Interviewer: How does a small helical protein grip a surface where exposed aromatic rings and small nonpolar patches lie among charged side chains? That is the problem posed by this site on the antitoxin HicB from Micrococcaceae.

The target sequence is: MGAKRVLEATAVKEGKWWTITIPEIDQVTATKKIAEVEEYANSLAAAVLDVPNDEVEVTVTFAVPEAVSTEWEKARTETRRAKELTIDAAAHTRTVIQRLHGDGYTTRDIEKVLGMSFQRVSQILNS

The starting minibinder, 68 residues long, is: QIKSLKDIEAIEKRIKRLKEIRNKTVEKYNRLKKDPDASKEEVESYKRRAEIFLDQILIAEEAKEELQ

The two are predicted to dock like this:
């Protein structure tokens, strides 16, 4: 009902367990199962703050191992760029179709010139 | 060996703090369990907290043992 207090935590795998740190309340704990991390963090924070569990929300960041972090970041960057390029290409295609149509090219003309189905050309013009 | 003394001291401090938190949680659970105005859900949430903190203590004890 009311606003929850939001805290941030970090979880790092250290051998057999996940170490959970909640700096805002100066607490550290651990669990063996990653699925337990959020509940364990939330319960600890709520107990320290002396409030019901539903008045606290702990946002957990799970650490990426350093050994793979560079490759993971490269993968994320390449994925984002590919999505941007796809969006840009679609915008350029729409511009071309709209300009050809404005210059008097029919949808059949555009189909042959661009190698794009008549149905797709019509969709873009009517969007 | 010397490198592990600092880690052991940190884990012992963590265990002590978790035990204090669990003790307070158990006391609240016992009080709420007897309170006719406390909801079933509220009582169960404090029972669950106490279980979680016990598990956290046992994990910290295991971690301490592995450093020794």
């Amino acid at each position: 009902m009311g606003a929850k207090r939001v805290l941030e935590a970090t979880a790092v795998k250290e051998g057999k367990w996940w170490t959970i740190t909640i700096p805002e309340i100066d607490q550290v704990t651990a669990t063996k199962k990653i699925a337990e991390v959020e509940e364990y963090a939330n319960s600890l924070a709520a107990a320290v703050l002396d409030v019901p569990n539903d008045e606290v929300e702990v946002t957990v960041t799970f650490a990426v191992p350093e050994a793979v972090s560079t490759e993971w970041e490269k993968a994320r960057t390449e994925t984002r760029r590919a999505k941007e390029l796809t969006i840009d290409a679609a915008a350029h295609t729409r511009t071309v179709i709209q300009r050809l149509h404005g210059d008097g090219y029919t949808t059949r003309d555009i189909e042959k010139v661009l190698g794009m189905s008549f149905q797709r050309v019509s969709q873009i013009l009517n969007s | 060996q010397i490198k592990s003394l600092k880690d052991i001291e940190a884990i012992e401090k963590r265990i002590k703090r978790l035990k204090e938190i669990r003790n307070k949680t158990v006391e609240k659970y016992n009080r709420l369990k007897k309170d006719p105005d406390a909801s079933k859900e509220e009582v169960e949430s404090y029972k669950r907290r106490a279980e979680i903190f016990l598990d956290q203590i046992l994990i910290a004890e295991e971690a301490k043992e592995e450093l020794q």

Designer: The binder lays its second helix across the target's helical and strand surfaces, with some contact from its first helix. All structures and binding changes here come from computed predictions for each variant, not from measurement. Every substitution is in the binder, and each mutant is compared with the parent, the best design so far.

Interviewer: Could p.Glu62Trp give the binder a tighter hold on the target?

Designer: No, a looser hold is predicted. Glu62, on the second helix, forms salt bridges with target Lys16 and Lys32 and rests against target Trp17. Tryptophan touches the same residues but cannot pair with their charges, and binder Glu66 also loses its contacts with Lys16 and Trp17. The target's lysines seem to favor an acidic partner.

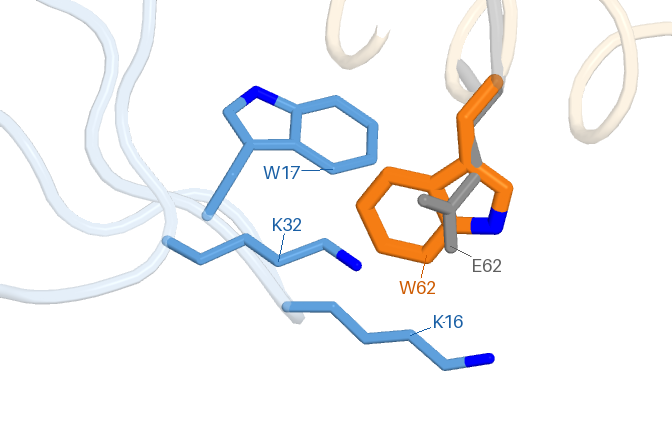
Binder p.Glu62Trp, with the old side chain in gray, the new one in orange, and target Lys16, Trp17 and Lys32 in blue. Each close-up shows one of several predicted models, with close polar atoms joined by dashes; the discussion ignores those that don't recur across predictions.

Interviewer: How does p.Thr25Trp change affinity?

Designer: It lowers the predicted affinity. Thr25, on the first helix, only grazes target Ala47, and tryptophan finds no stable partner. Binder Ile21 gains contact with Ala47, but binder Lys28 loses its salt bridge to target Asp50, and binder Arg49 leaves target Ala46 and Ala47. The large ring may disturb its neighbors.

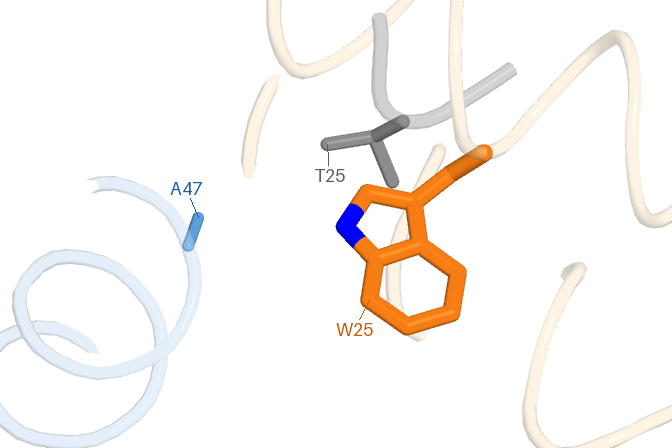
Binder p.Thr25Trp beside target Ala47.

Interviewer: I need a binder at least as good as the parent. Does p.Arg49Val clear that bar?

Designer: No, it is predicted to fall far short. Arg49, on the second helix, lies along target Ala46 and Ala47 and hydrogen-bonds to target Asn53 and the backbone of target Val51. Valine has neither that reach nor a polar tip, a plausible cause, although the mutant cannot be placed reliably on the target.

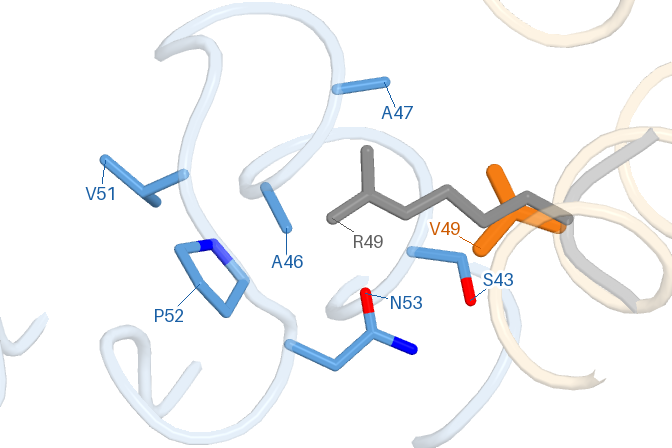
Binder p.Arg49Val laid onto the parent's pose, with target Ala46, Ala47, Val51 and Asn53.

Interviewer: Does p.Phe53Trp give better affinity than the parent has?

Designer: No, the computed affinity is much poorer. Binder Phe53, on the second helix, sits against target Ser43, Leu44 and Ala47. With tryptophan, no dependable binding arrangement emerges. I infer that this patch fits a phenyl ring and accommodates the larger indole poorly.

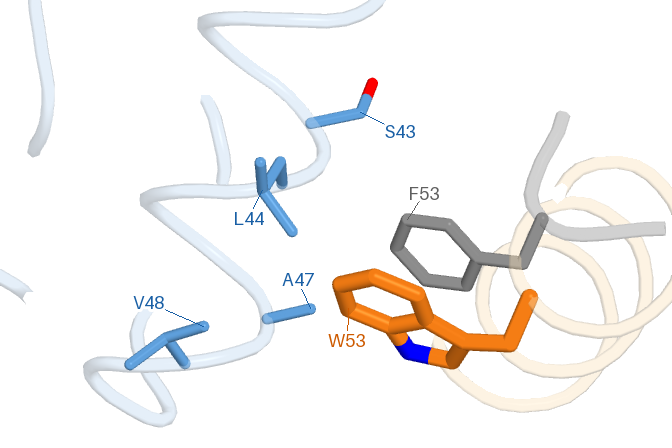
Binder p.Phe53Trp with target Ser43, Leu44, Ala47 and Val48.

Interviewer: Could p.Arg49Ala tighten the hold?

Designer: No, the modelled hold is looser, though the loss is smaller than with valine. Alanine keeps no consistent contact with the target, giving up arginine's packing and hydrogen bonds alike. That suggests the long side chain contributes to binding.

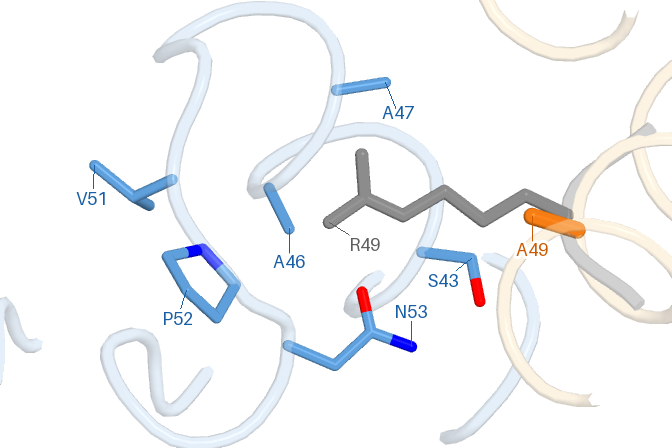
Binder p.Arg49Ala with target Ala46, Ala47, Val51 and Asn53.

Interviewer: What does p.Arg49Phe do to affinity?

Designer: It is expected to lower it sharply, and the mutant's position on the target is uncertain. Phenylalanine is large, but its ring cannot replace the hydrogen bonds to target Val51 and Asn53. Bulk alone appears insufficient here.

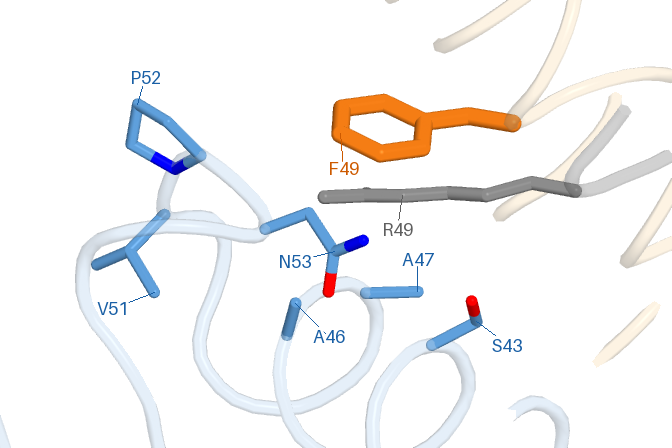
Binder p.Arg49Phe with target Ala46, Ala47, Val51 and Asn53.

Interviewer: Is p.Arg48Asn at least as good as the parent?

Designer: Yes, it roughly matches it in the prediction, so the parent stays. Binder Arg48, on the second helix, forms a salt bridge with target Glu39, which asparagine only brushes. That charge pair seems dispensable, at least with this replacement.

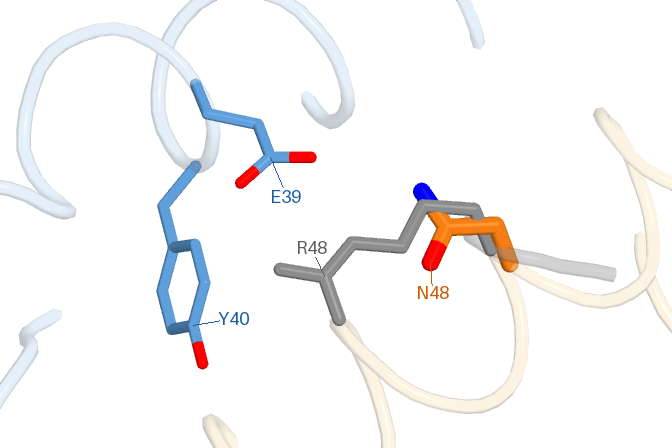
Binder p.Arg48Asn near target Glu39 and Tyr40.

Interviewer: Does p.Arg14Lys improve on the parent's affinity?

Designer: No, predicted affinity is far poorer. Arg14, on the first helix, leans on target Val28. Lysine keeps that contact, reaches target Thr29, and hydrogen-bonds to target Gln27 and the Val28 backbone. These contacts do not explain the drop, and keeping the charge is evidently no guarantee.

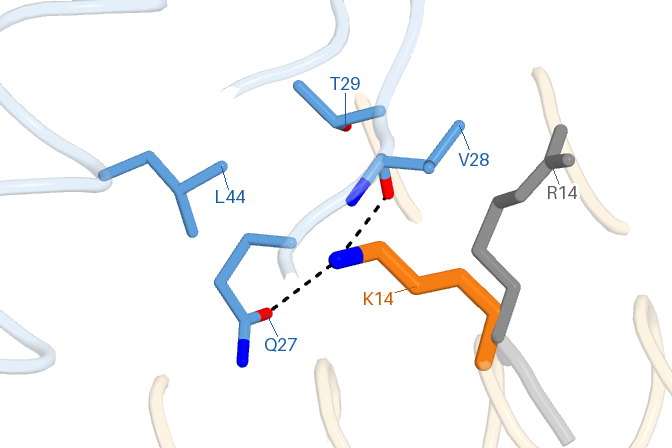
Binder p.Arg14Lys with target Gln27, Val28 and Thr29.

Interviewer: Could p.Ile59Arg give a tighter hold?

Designer: No, a much looser one is predicted. Ile59, on the second helix, nestles among target Trp17, Ala30, Thr31 and Lys32. The arginine mutant has no trustworthy placement. A long, positive side chain probably suits neither the nonpolar packing nor the nearby target lysine.

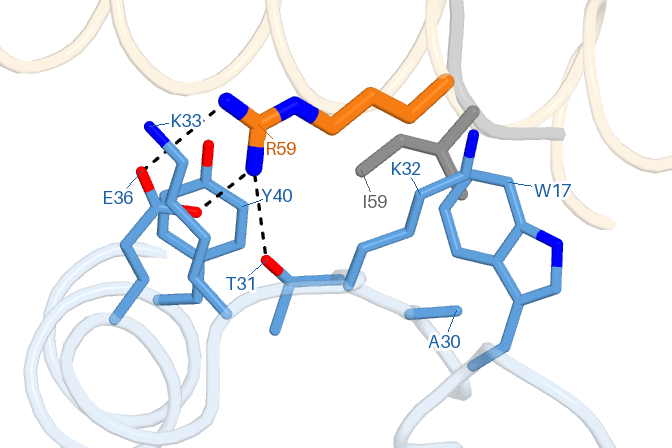
Binder p.Ile59Arg with target Trp17, Ala30, Thr31 and Lys32.

Interviewer: How does p.Lys28Gln change affinity?

Designer: The computed affinity is about unchanged, and the substitution is not kept. On the first helix, the salt bridge to target Asp50 becomes a hydrogen bond, while binder Lys24 takes up a salt bridge with that aspartate. The neighboring lysine may compensate.

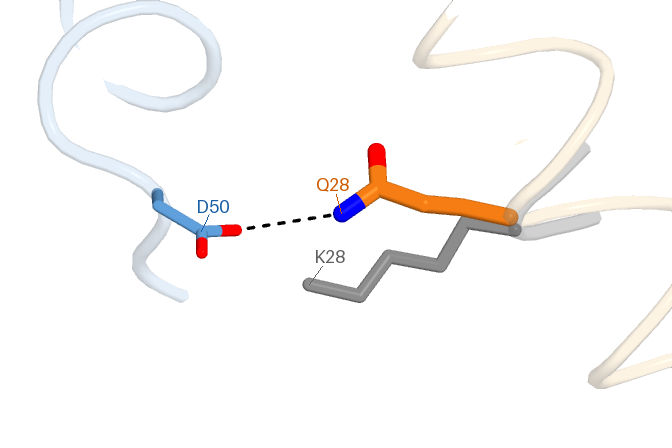
Binder p.Lys28Gln beside target Asp50.

Interviewer: With the parent as the bar, does p.Arg48Lys clear it?

Designer: No, it is predicted to fall short. Lysine stays positive but loses the salt bridge and hardly meets target Glu39. Asparagine loses that bridge too without a penalty, so the contacts leave the difference unexplained.

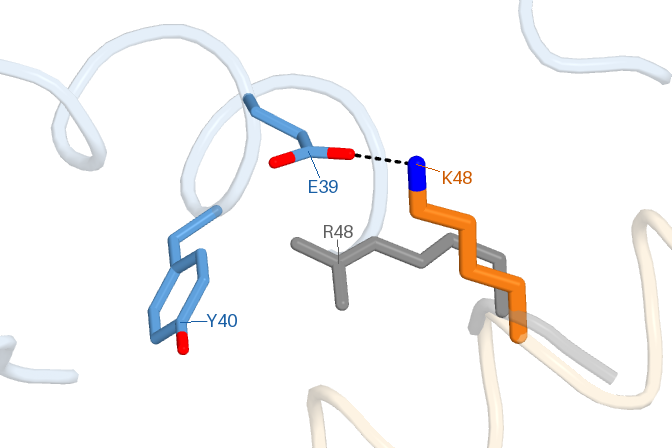
Binder p.Arg48Lys near target Glu39 and Tyr40.

Interviewer: Does p.Ala63Met give better affinity than the parent has?

Designer: Yes, predicted affinity is better, and this mutant becomes the parent. Ala63, late in the second helix, already touches target Trp17, and methionine keeps the same partner. Its longer, flexible, sulfur-containing side chain probably covers the indole ring more fully than a methyl group can.

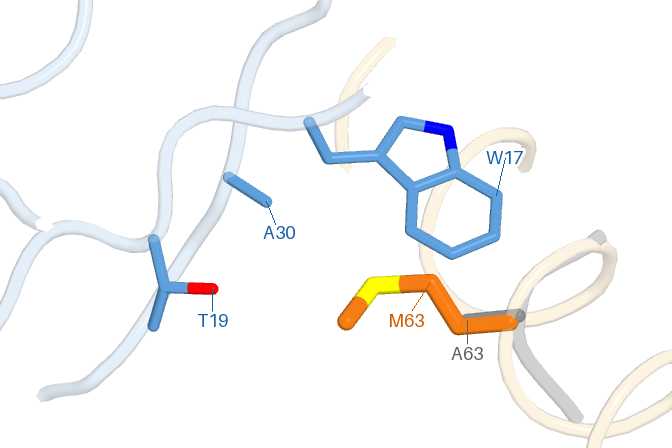
Binder p.Ala63Met with target Trp17, Thr19 and Ala30.

Interviewer: Could p.Met63Val tighten the hold?

Designer: No, the modelled hold is far looser, so Met63 stays. Valine still meets target Trp17, but binder Ile59 and Glu62 come away from that ring, and Glu62 loses its salt bridge to target Lys16. New contacts from binder Ile2 to target Thr21, Pro23 and Asp26 do not make up for it. A short side chain branched near the backbone may seat the helix badly against the tryptophan.

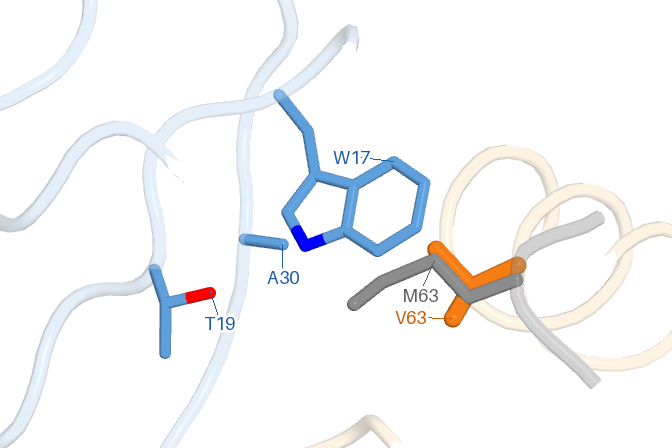
Binder p.Met63Val with target Trp17, Thr19 and Ala30.

Interviewer: What does p.Asp55Leu do to affinity?

Designer: It lowers it in the prediction. Asp55, on the second helix, sits close to the like charge of target Glu36, but also touches and hydrogen-bonds to target Tyr40. Leucine keeps only the packing, and binder Glu66 loses contact with target Trp17. The hydrogen bond may be worth more than relief from the repulsion.

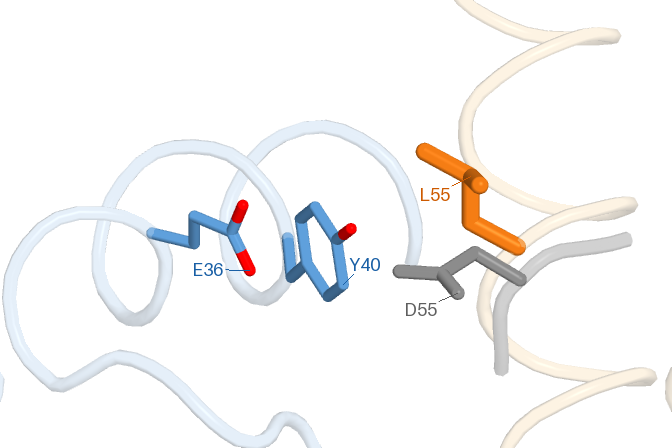
Binder p.Asp55Leu near target Glu36 and Tyr40.

Interviewer: With Met63 in place, is p.Arg49Phe at least as good as the parent?

Designer: No, it is again predicted to fall far short. The ring rests against target Asn53, without arginine's hydrogen bonds or its contact with target Ala46 and Ala47. Binder Gln1 gains a backbone hydrogen bond to target Asp26, and binder Ile2 meets target Thr21 and Pro23, but these apparently cannot compensate.

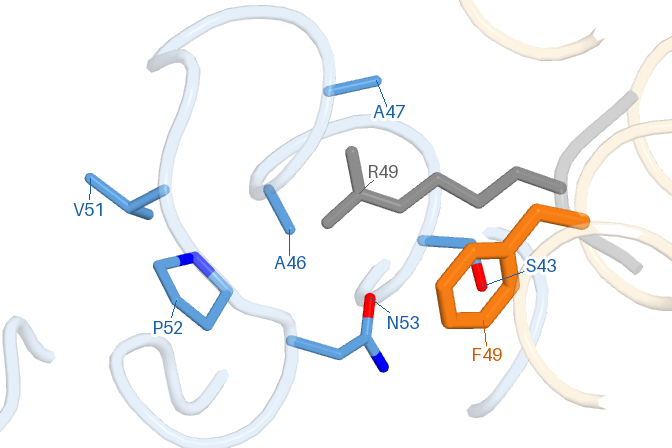
Binder p.Arg49Phe with target Ala46, Ala47, Val51 and Asn53.

Interviewer: Does p.Arg49Glu improve on the parent's affinity?

Designer: No, computed affinity is poorer. Glutamate hydrogen-bonds to target Asn53 and touches target Ser43, but loses the target's Ala46, Ala47 and Val51 backbone. Like alanine, it costs less than valine or phenylalanine. My inference is that the site favors arginine's reach and hydrogen-bond donors, and tolerates the bulkier nonpolar replacements least.

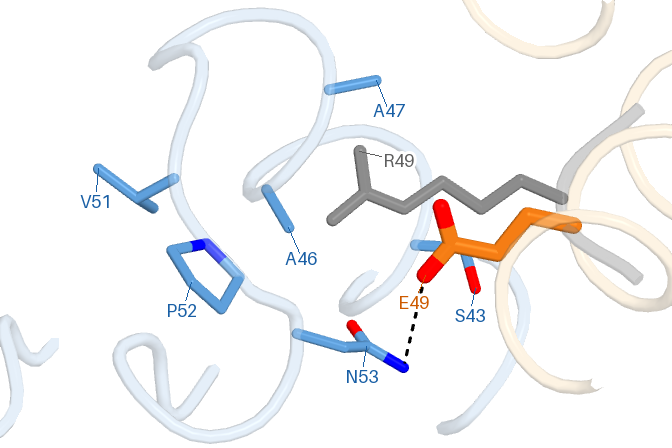
Binder p.Arg49Glu with target Ser43, Ala46, Ala47, Val51 and Asn53.

Interviewer: Could p.Gln56Met give the binder a tighter hold?

Designer: Yes, a tighter hold is predicted, and the substitution is kept. Gln56, on the second helix, lies against target Thr29 and Tyr40 and hydrogen-bonds to the threonine. Methionine gives up that bond but keeps both neighbors. Binder Leu5 now meets target Val28 and Thr29, and binder Arg14 hydrogen-bonds to target Gln27. Methionine is easier to remove from water than an amide, which may suit this spot, though the added contacts could also contribute.

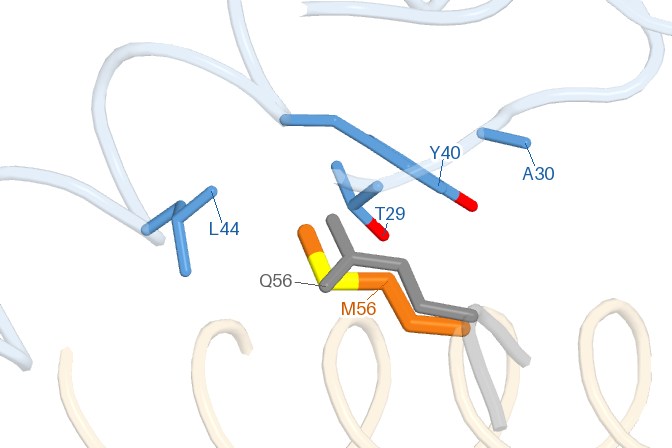
Binder p.Gln56Met with target Thr29, Ala30, Tyr40 and Leu44.

Interviewer: Which design comes out best overall?

Designer: The one carrying p.Ala63Met and p.Gln56Met. It is predicted to bind far better than the starting design, and its interface is modelled with confidence.

Its sequence is: QIKSLKDIEAIEKRIKRLKEIRNKTVEKYNRLKKDPDASKEEVESYKRRAEIFLDMILIAEEMKEELQ

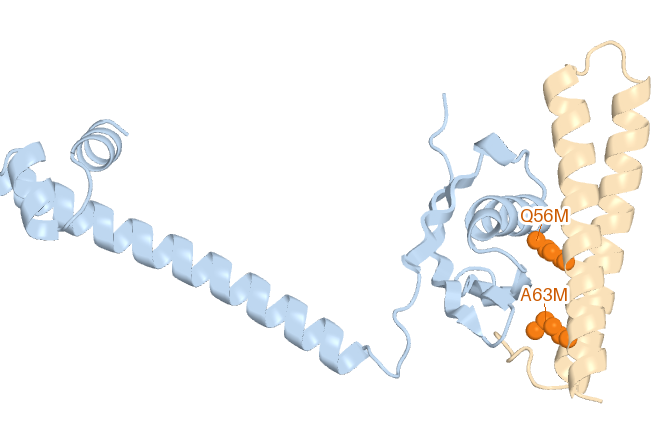
The whole final complex, with the target in pale blue, the binder in pale orange, and binder Met56 and Met63 as orange spheres.

Interviewer: What does this target want from a binder?

Designer: The predictions favor a helix with a well-fitted nonpolar face. On the binder, that means Phe53 against target Leu44 and Ala47, Met56 against target Thr29 and Tyr40, and Ile59 and Met63 against target Trp17.

Around that face, they favor specific polar partners. Binder Arg49 reaches target Val51 and Asn53, binder Asp55 hydrogen-bonds to target Tyr40, and binder Glu62 pairs with target Lys16 and Lys32. Arginine is also preferred to lysine at binder positions 14 and 48, for unclear reasons, while Gln28 and Asn48 are each tolerated in the binder. Its Ile52 and Glu66 contact the target too, but their preferences are untested.

The predictions argue against tryptophan at binder positions 25, 53 and 62, leucine at 55, arginine at 59 and valine at 63. They also argue against replacing binder Arg49, especially with valine or phenylalanine.